Side-chain replacements in a minibinder against a glycine cleavage system repressor

The target was the bacterial glycine cleavage system transcriptional repressor.

Target sequence: MSTFLVLTVIADDKPGIVEQLSAVIAEQGGNWLESRMSHMAGKFAGILRVSIDEEKSNTLVSALASLSSSGIVVNAEHSKDAGDTVSSKDLTLNLVGNDRPGIVREVSQTLAKLGVNVLELTTNCESAAMSADPLFRTVAHLRVPQDFESDELTDALEAISNDLMVEINLD

Starting binder sequence: GPKRLYRVELLYRVAGRDRSVTFEVRARIPARAEKRAFAKFIVHYIQPSNLNEGLYAFPDGSRFRISEARIVRLN

A model of the two together, with the target as the first chain:
């Protein structure tokens, strides 16, 4: 019987992190399914899902834990197959505005109040063209009930401040 | 008021040439439709260089302002 693990990974960024992870997973009979991983500020970090025979899962978790001797910290949690067929739809949120303290909190509070599930969130603080004020940019992948009115979210985000440029698309 | 469907044409001039882009958006009033069309343009096609002054740039660095929005209610 197969089971699923969700792993989180963090290490100082260096060549070979993915190779070491994949080698341990393969040696223990696991199958690397999906992952999201990135370099950020000198670290490499991410999340991945692995399938493995249930009787081998504890050995795999122990083998991954031993990667700490190479500076790679792995945490594992068991999960079920996420084959849920509940009526839902996915949206992509794009948002740009002037950067200011608290903007992430205000946006995230609005999402939470509307019951929006955030599947993935990318935020950047970036300079606009030269001599401009810093910008805040967000791309978010969202999951909502099938009958969710995306204009309700647009309205709520636009109400935060007049400088927020908000676009929401159905995937 | 109820949300309506609008066609919004944004007019701009770059390198001495007049250009336009058109979006369909839902909004309660034309002013909101304009802002939403504007957001689509800025988010996907243009990098703002100064949001407070309405100045924009294409990826090649050429700069422009939106000169006019033409708005037609479709329903």
């Amino acid at each position: 019987m197969s089971t699923f693990l969700v792993l989180t990974v963090i290490a100082d960024d260096k060549p070979g992190i993915v190779e070491q992870l994949s080698a341990v997973i393969a040696e223990q009979g696991g199958n690397w399914l999906e992952s999201r991983m990135s370099h950020m500020a000198g670290k490499f970090a991410g999340i991945l899902r692995v399938s493995i025979d249930e009787e081998k899962s504890n050995t795999l978790v122990s083998a991954l834990a031993s990667l700490s001797s190479s500076g790679i910290v792995v945490n594992a949690e068991h999960s079920k197959d996420a084959g849920d067929t509940v009526s839902s739809k996915d949206l992509t949120l794009n948002l740009v505005g002037n950067d200011r303290p608290g903007i992430v909190r205000e946006v995230s509070q609005t999402l939470a109040k509307l019951g929006v599930n955030v599947l993935e969130l990318t935020t950047n603080c970036e300079s606009a063209a030269m001599s401009a004020d810093p910008l805040f940019r967000t791309v978010a992948h969202l999951r909502v009930p099938q009958d969710f009115e995306s204009d309700e979210l647009t309205d709520a985000l636009e109400a935060i401040s007049n400088d927020l440029m908000v676009e929401i698309n159905l995937d | 008021g109820p949300k309506r469907l609008y066609r919004v044409e944004l007019l701009y001039r770059v390198a001495g040439r007049d250009r336009s882009v058109t979006f369909e958006v839902r909004a309660r009033i034309p002013a909101r439709a304009e802002k939403r069309a504007f957001a689509k343009f800025i988010v996907h096609y243009i990098q703002p260089s100064n949001l407070n002054e309405g100045l924009y740039a294409f990826p090649d660095g050429s700069r422009f302002r939106i000169s006019e929005a033409r708005i037609v209610r479709l329903n």

Every structure and every effect on binding described here came from computation, not from an experiment.

The first trial was K40D, in the binder's helix. The starting design, serving as parent, could not be placed reliably on the target, so Lys40 had no assignable partners. Predicted affinity trailed the parent's. The variant's placement was also uncertain, leaving the cost of this charge reversal unexplained.

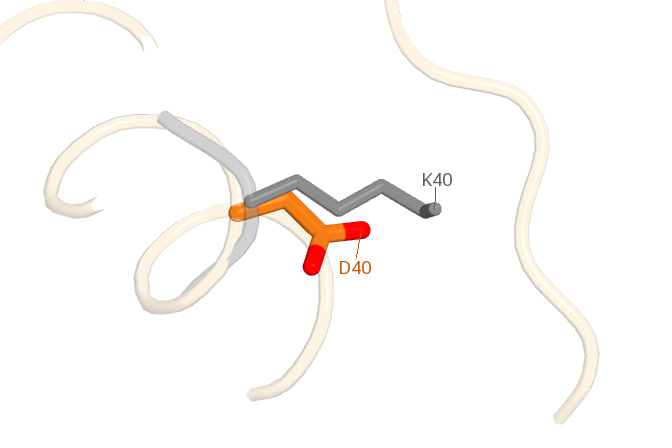
K40D, with the old binder laid onto the new pose, the old side chain gray and the new one orange; target residues, otherwise blue, are too distant to appear. The close-ups each come from a single predicted structure, whose polar contacts are dashed; the text goes by what most predictions agree on, which may be fewer bonds.

S49P replaced Ser49, in the binder's third strand, whose partners were likewise unknown. The variant was expected to bind about as well as the parent. Proline restricts the backbone, but no clear binding mode emerged.

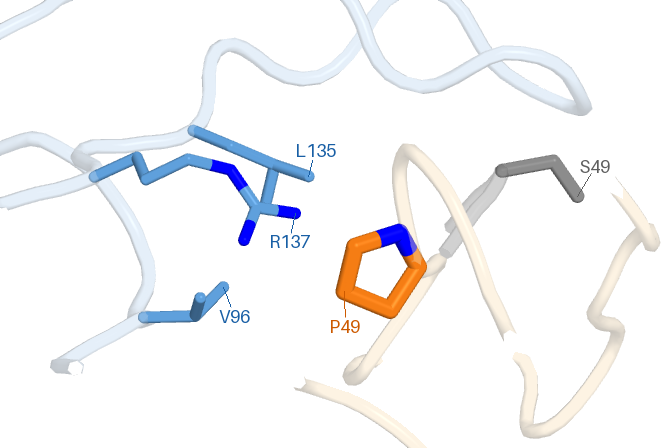
S49P near target Val96, Leu135 and Arg137, with the old binder laid onto the new pose.

K35N put a shorter, neutral amide in place of Lys35, a binder helix residue without defined contacts. The computed verdict was a roughly equivalent binder, still without a settled position.

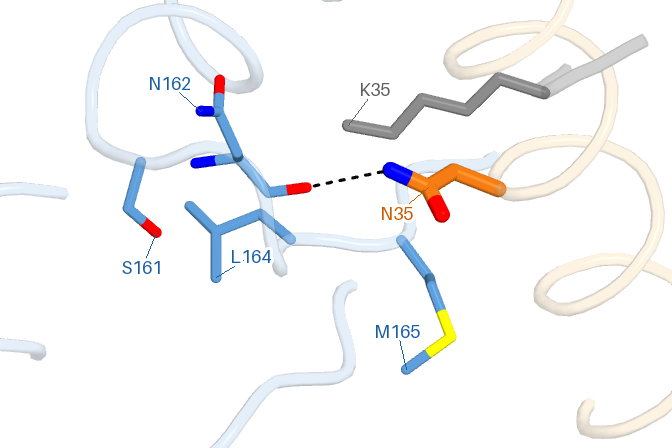
K35N with target Ser161, Asn162, Leu164 and Met165.

K35W exchanged the same lysine for a bulky aromatic. It was worth a look because it impaired predicted binding. Bulk may have been less welcome than simple loss of charge, though no dependable structure supported that reading.

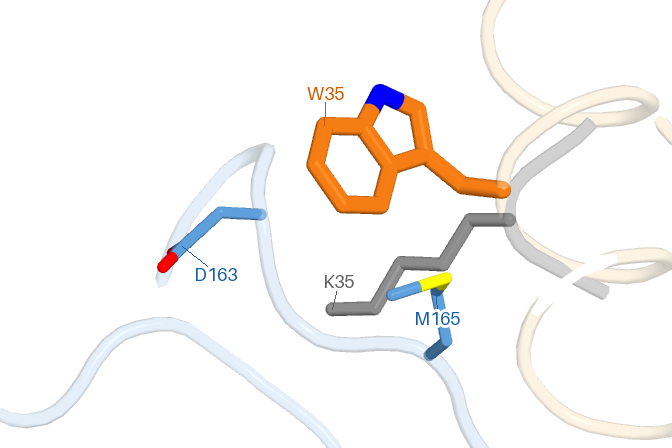
K35W near target Asp163 and Met165, with the old binder laid onto the new pose.

As for A39D, which added a carboxylate at Ala39 of the still unplaced binder helix, the variant was predicted to bind more loosely. Its docking stayed ambiguous, so either size or charge could have been responsible.

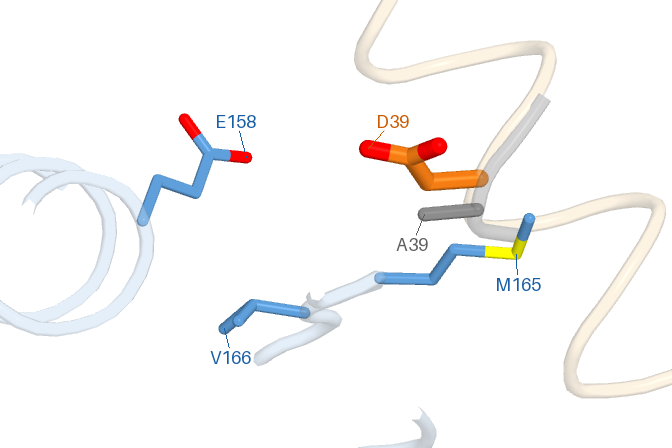
A39D with target Glu158, Met165 and Val166.

R26K changed Arg26, in the binder's second strand, again with no established partners. The prediction classed it as essentially affinity-neutral. That fitted a swap preserving positive charge, although the complex remained poorly defined.

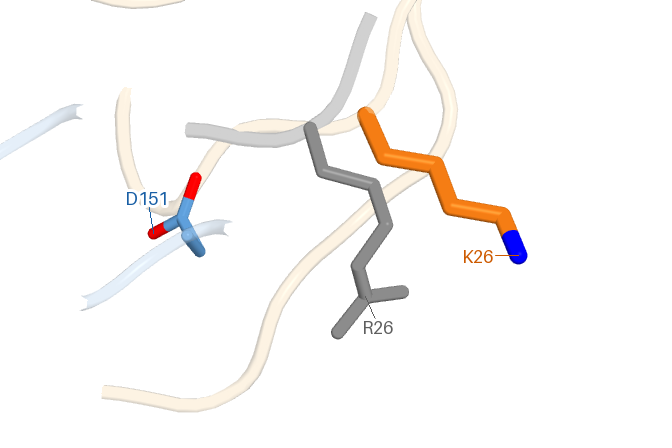
R26K with target Asp151.

V43Q put a longer, polar side chain at Val43 of the binder helix, whose contacts were also undetermined. Computed affinity about equalled the parent's, and the glutamine's partners were no clearer.

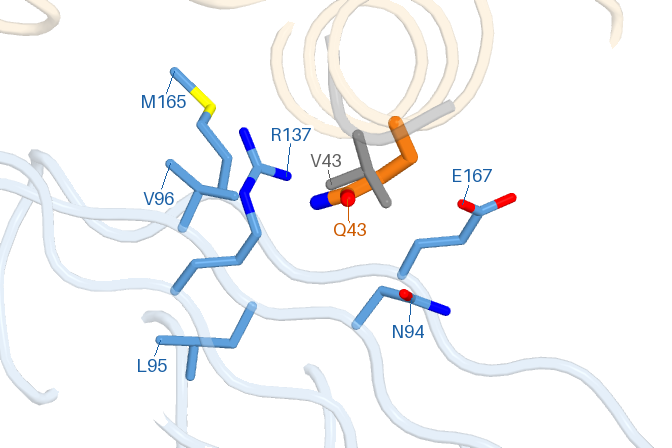
V43Q with target Asn94, Val96, Arg137 and Glu167 among the residues drawn.

P48D replaced Pro48, in the binder's third strand, which had no trustworthy contacts either. The variant was expected to bind far more tightly, and it became the parent. The binder now had a defined position, with Asp48 resting against target Ala128 and Met130 and hydrogen bonding to the backbone of Ala129 and Met130. A short carboxylate suits the exposed backbone amides of a loop, so it probably anchored the strand there. Removing proline's backbone constraint may also have helped.

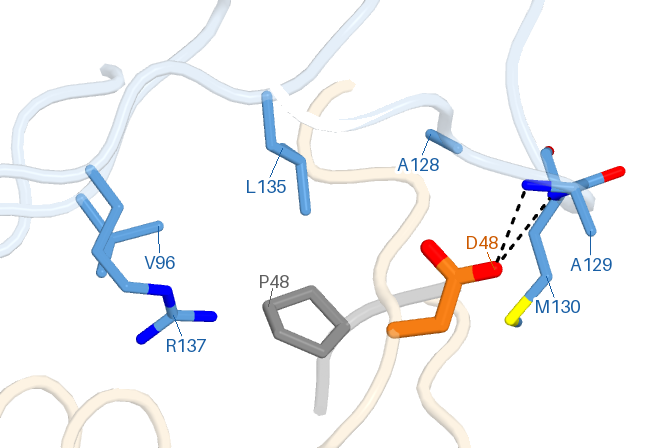
P48D with target Ala128, Ala129 and Met130, along with Val96, Leu135 and Arg137.

N52E altered binder loop residue Asn52, which hydrogen bonded to target Asn98. The computed verdict was an impaired binder. Glu52 only grazed Asn98, and its extra length probably spoiled the bonding geometry. A new backbone hydrogen bond from binder Ile46 to target Arg137, and contact between binder Leu51 and target Asp163, did not compensate.

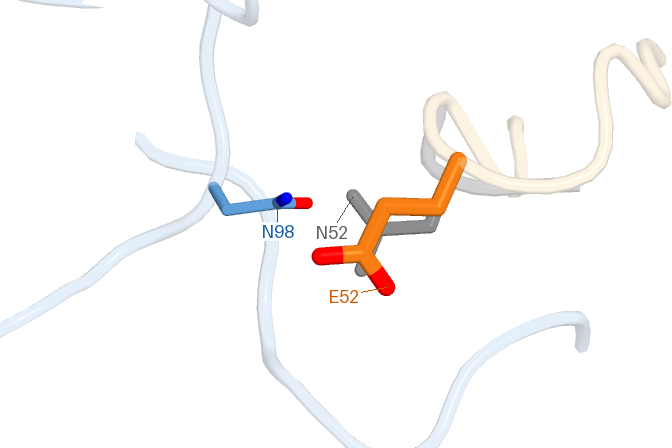
N52E with target Asn98.

S49V returned to binder Ser49, which now lightly brushed target Ala128, Met130, Ser131 and Leu135. The replacement merited attention because it improved predicted binding, making P48D/S49V the parent. Val49 packed against Leu135, and valine plausibly helped by being both hydrophobic and well suited to strands. Elsewhere, binder Arg36 gained a salt bridge to target Glu158, and binder Val43 met target Glu167. Target Met165 lost binder Phe38 as a partner and gained Leu51.

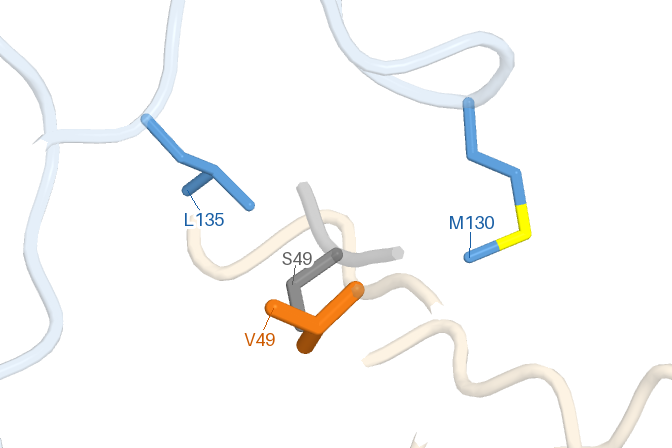
S49V with target Met130 and Leu135.

Regarding V43Y, binder Val43 lay against target Asn94 and Glu167, and the variant was predicted to bind far more loosely. Tyr43 kept those partners, but binder Ile42, Asp48 and Val49 lost their packing against target Val96, Ala128 and Leu135, respectively. A new hydrogen bond from binder Asn52 to target Asp133 did not rescue it. The rigid ring probably displaced neighboring parts of the interface. Flexible glutamine had been tolerated here, albeit in a poorly docked parent.

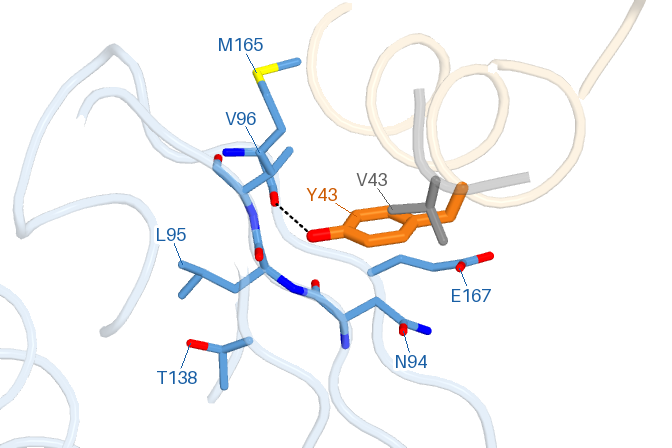
V43Y amid target residues including Asn94, Val96 and Glu167.

A39M lengthened binder Ala39, which sat against target Met165 and Val166. The prediction classed it as strongly affinity-reducing. Met39 additionally reached target Asn94, Leu95, Val96 and Glu167, and binder Asn52 bonded to target Asp133. However, binder Lys40 lost its packing against target Glu167, as did binder Ile42 against target Val96 and Met165. The methionine seemed to wedge the helix away from the target's strands, gaining contacts at its neighbors' expense.

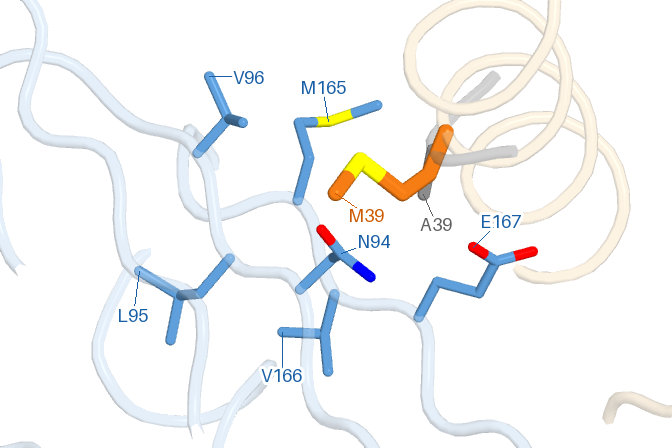
A39M with target Asn94 to Val96 and Met165 to Glu167.

K35E reversed the charge of binder Lys35, which in this parent hydrogen bonded to the backbone of target Asn162 and Leu164 and leaned on Met165. Predicted affinity fell far behind the parent's. Glu35 merely skimmed Met165, while binder Arg36 and Ala39 lost their packing against target Thr154 and Val166, respectively. A carboxylate cannot donate hydrogen bonds to backbone carbonyls, and nearby target acids may have repelled it. Asparagine had perhaps escaped a penalty because it is a small, uncharged donor, or because the starting design had little to lose.

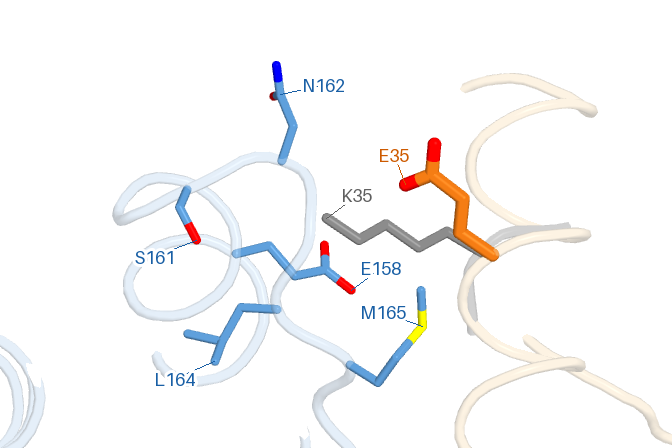
K35E with target Glu158, Ser161, Asn162, Leu164 and Met165.

K3Y replaced binder loop residue Lys3, which formed salt bridges with target Glu149 and Asp151 and lay against the latter. The variant was expected to bind more tightly, and the replacement was carried forward. Tyr3 rested on target Asp151 and Asp155 and hydrogen bonded to Asp155, while binder Arg26 gained packing against Asp151. A broad ring with a hydroxyl donor apparently offered more than the lysine's salt bridges had.

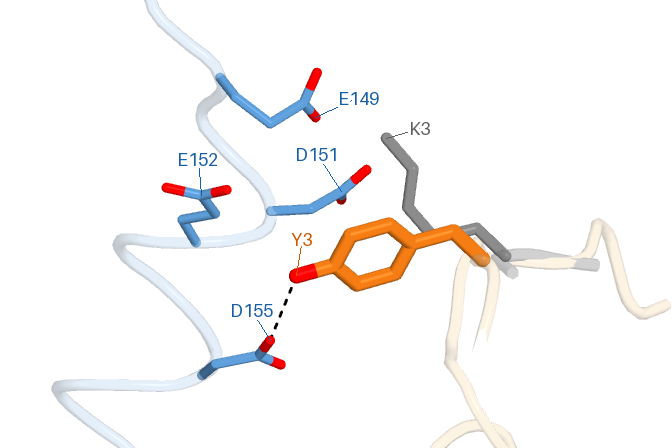
K3Y with target Glu149, Asp151, Glu152 and Asp155.

A39Y placed an aromatic ring at binder Ala39, still seated against target Met165 and Val166. The computed verdict was a severely impaired binder. Tyr39 contacted target Val96 and Met165 and hydrogen bonded to the backbone of Asp163. Meanwhile, binder Arg26 and Arg36 lost packing against target Asp151 and Glu158, respectively, and binder Lys40 lost its hydrogen bond to target Asn169. Aspartate, methionine and tyrosine had all fared worse than alanine, suggesting a shortage of room.

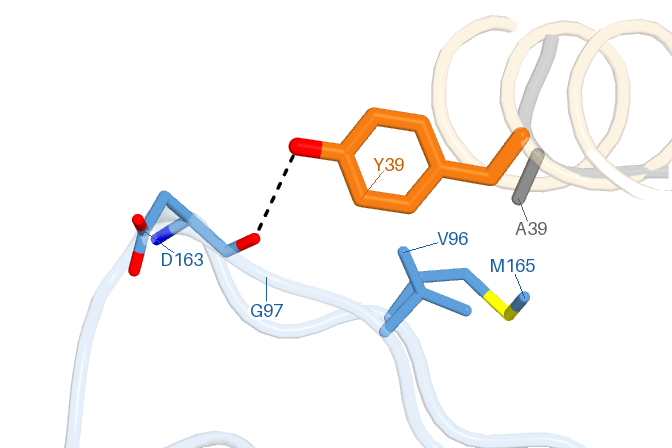
A39Y near target Val96, Gly97, Asp163 and Met165, with the old binder laid onto the new pose.

Y56R changed Tyr56, in the binder's fourth strand, which made only glancing contact with target Met130. It deserved a look because it greatly impaired predicted binding. Arg56 found no lasting partner on the target. Binder Phe38 took over from Leu51 against target Met165, and binder Asp48 gained packing against target Ala129. These shifts hardly explained so large a loss; the tyrosine may have supported the binder's own fold.

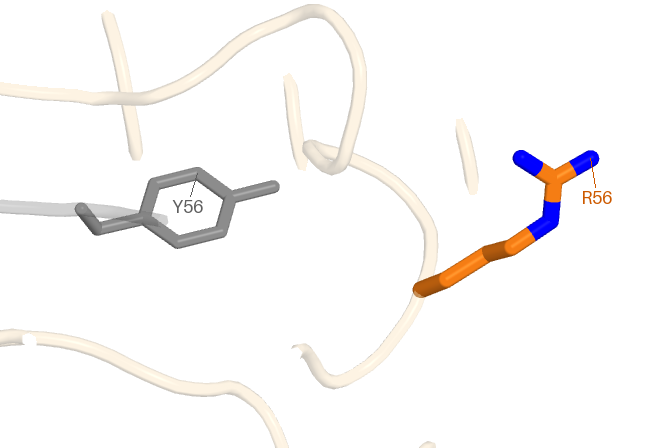
Y56R, with the old binder laid onto the new pose and no target residue near enough to draw.

The best design overall was K3Y/P48D/S49V, which had a confidently modelled interface and was predicted to bind far better than the starting design.

Its sequence: GPYRLYRVELLYRVAGRDRSVTFEVRARIPARAEKRAFAKFIVHYIQDVNLNEGLYAFPDGSRFRISEARIVRLN

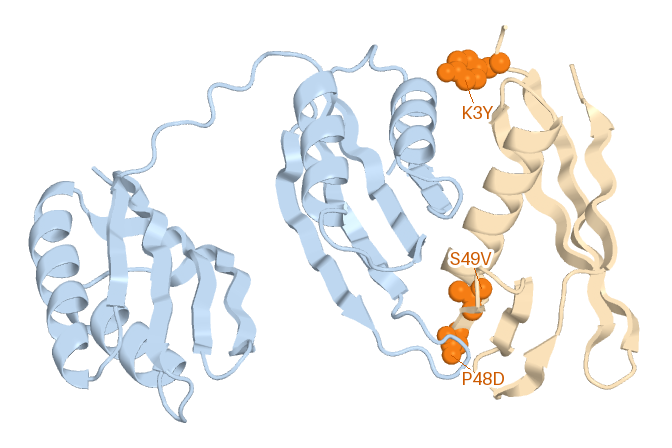
The whole final complex, with the target pale blue, the binder pale orange and the side chains of K3Y/P48D/S49V as orange spheres.

Against this target, the predictions favored a binder strand fitted to the loop around target Met130. That meant a short hydrogen bond acceptor, Asp48, for the loop's backbone and a compact hydrophobic residue, Val49, for target Leu135. Binder Asn50, Leu55, Ala57 and Arg63 also surrounded Met130, while the amide of binder Asn52 suited target Asn98.

Along the binder helix, they favored a long, positive donor at position 35 for the target backbone, alanine at 39 and a modest side chain at 43. In that arrangement, binder Ile42 covered target Val96 and Met165, and binder Lys40 and His44 engaged target Glu167. The target's acidic stretch from Glu149 to Glu158 was met by binder Arg26, Arg28, Arg32 and Arg36, with tyrosine preferred over lysine at binder position 3.

On the binder, the predictions argued against acids at 35, 39, 40 and 52, proline at 48, large rings at 35 and 43, and arginine in place of Tyr56. They also consistently disfavored enlarging Ala39, even when the larger side chain touched more of the target.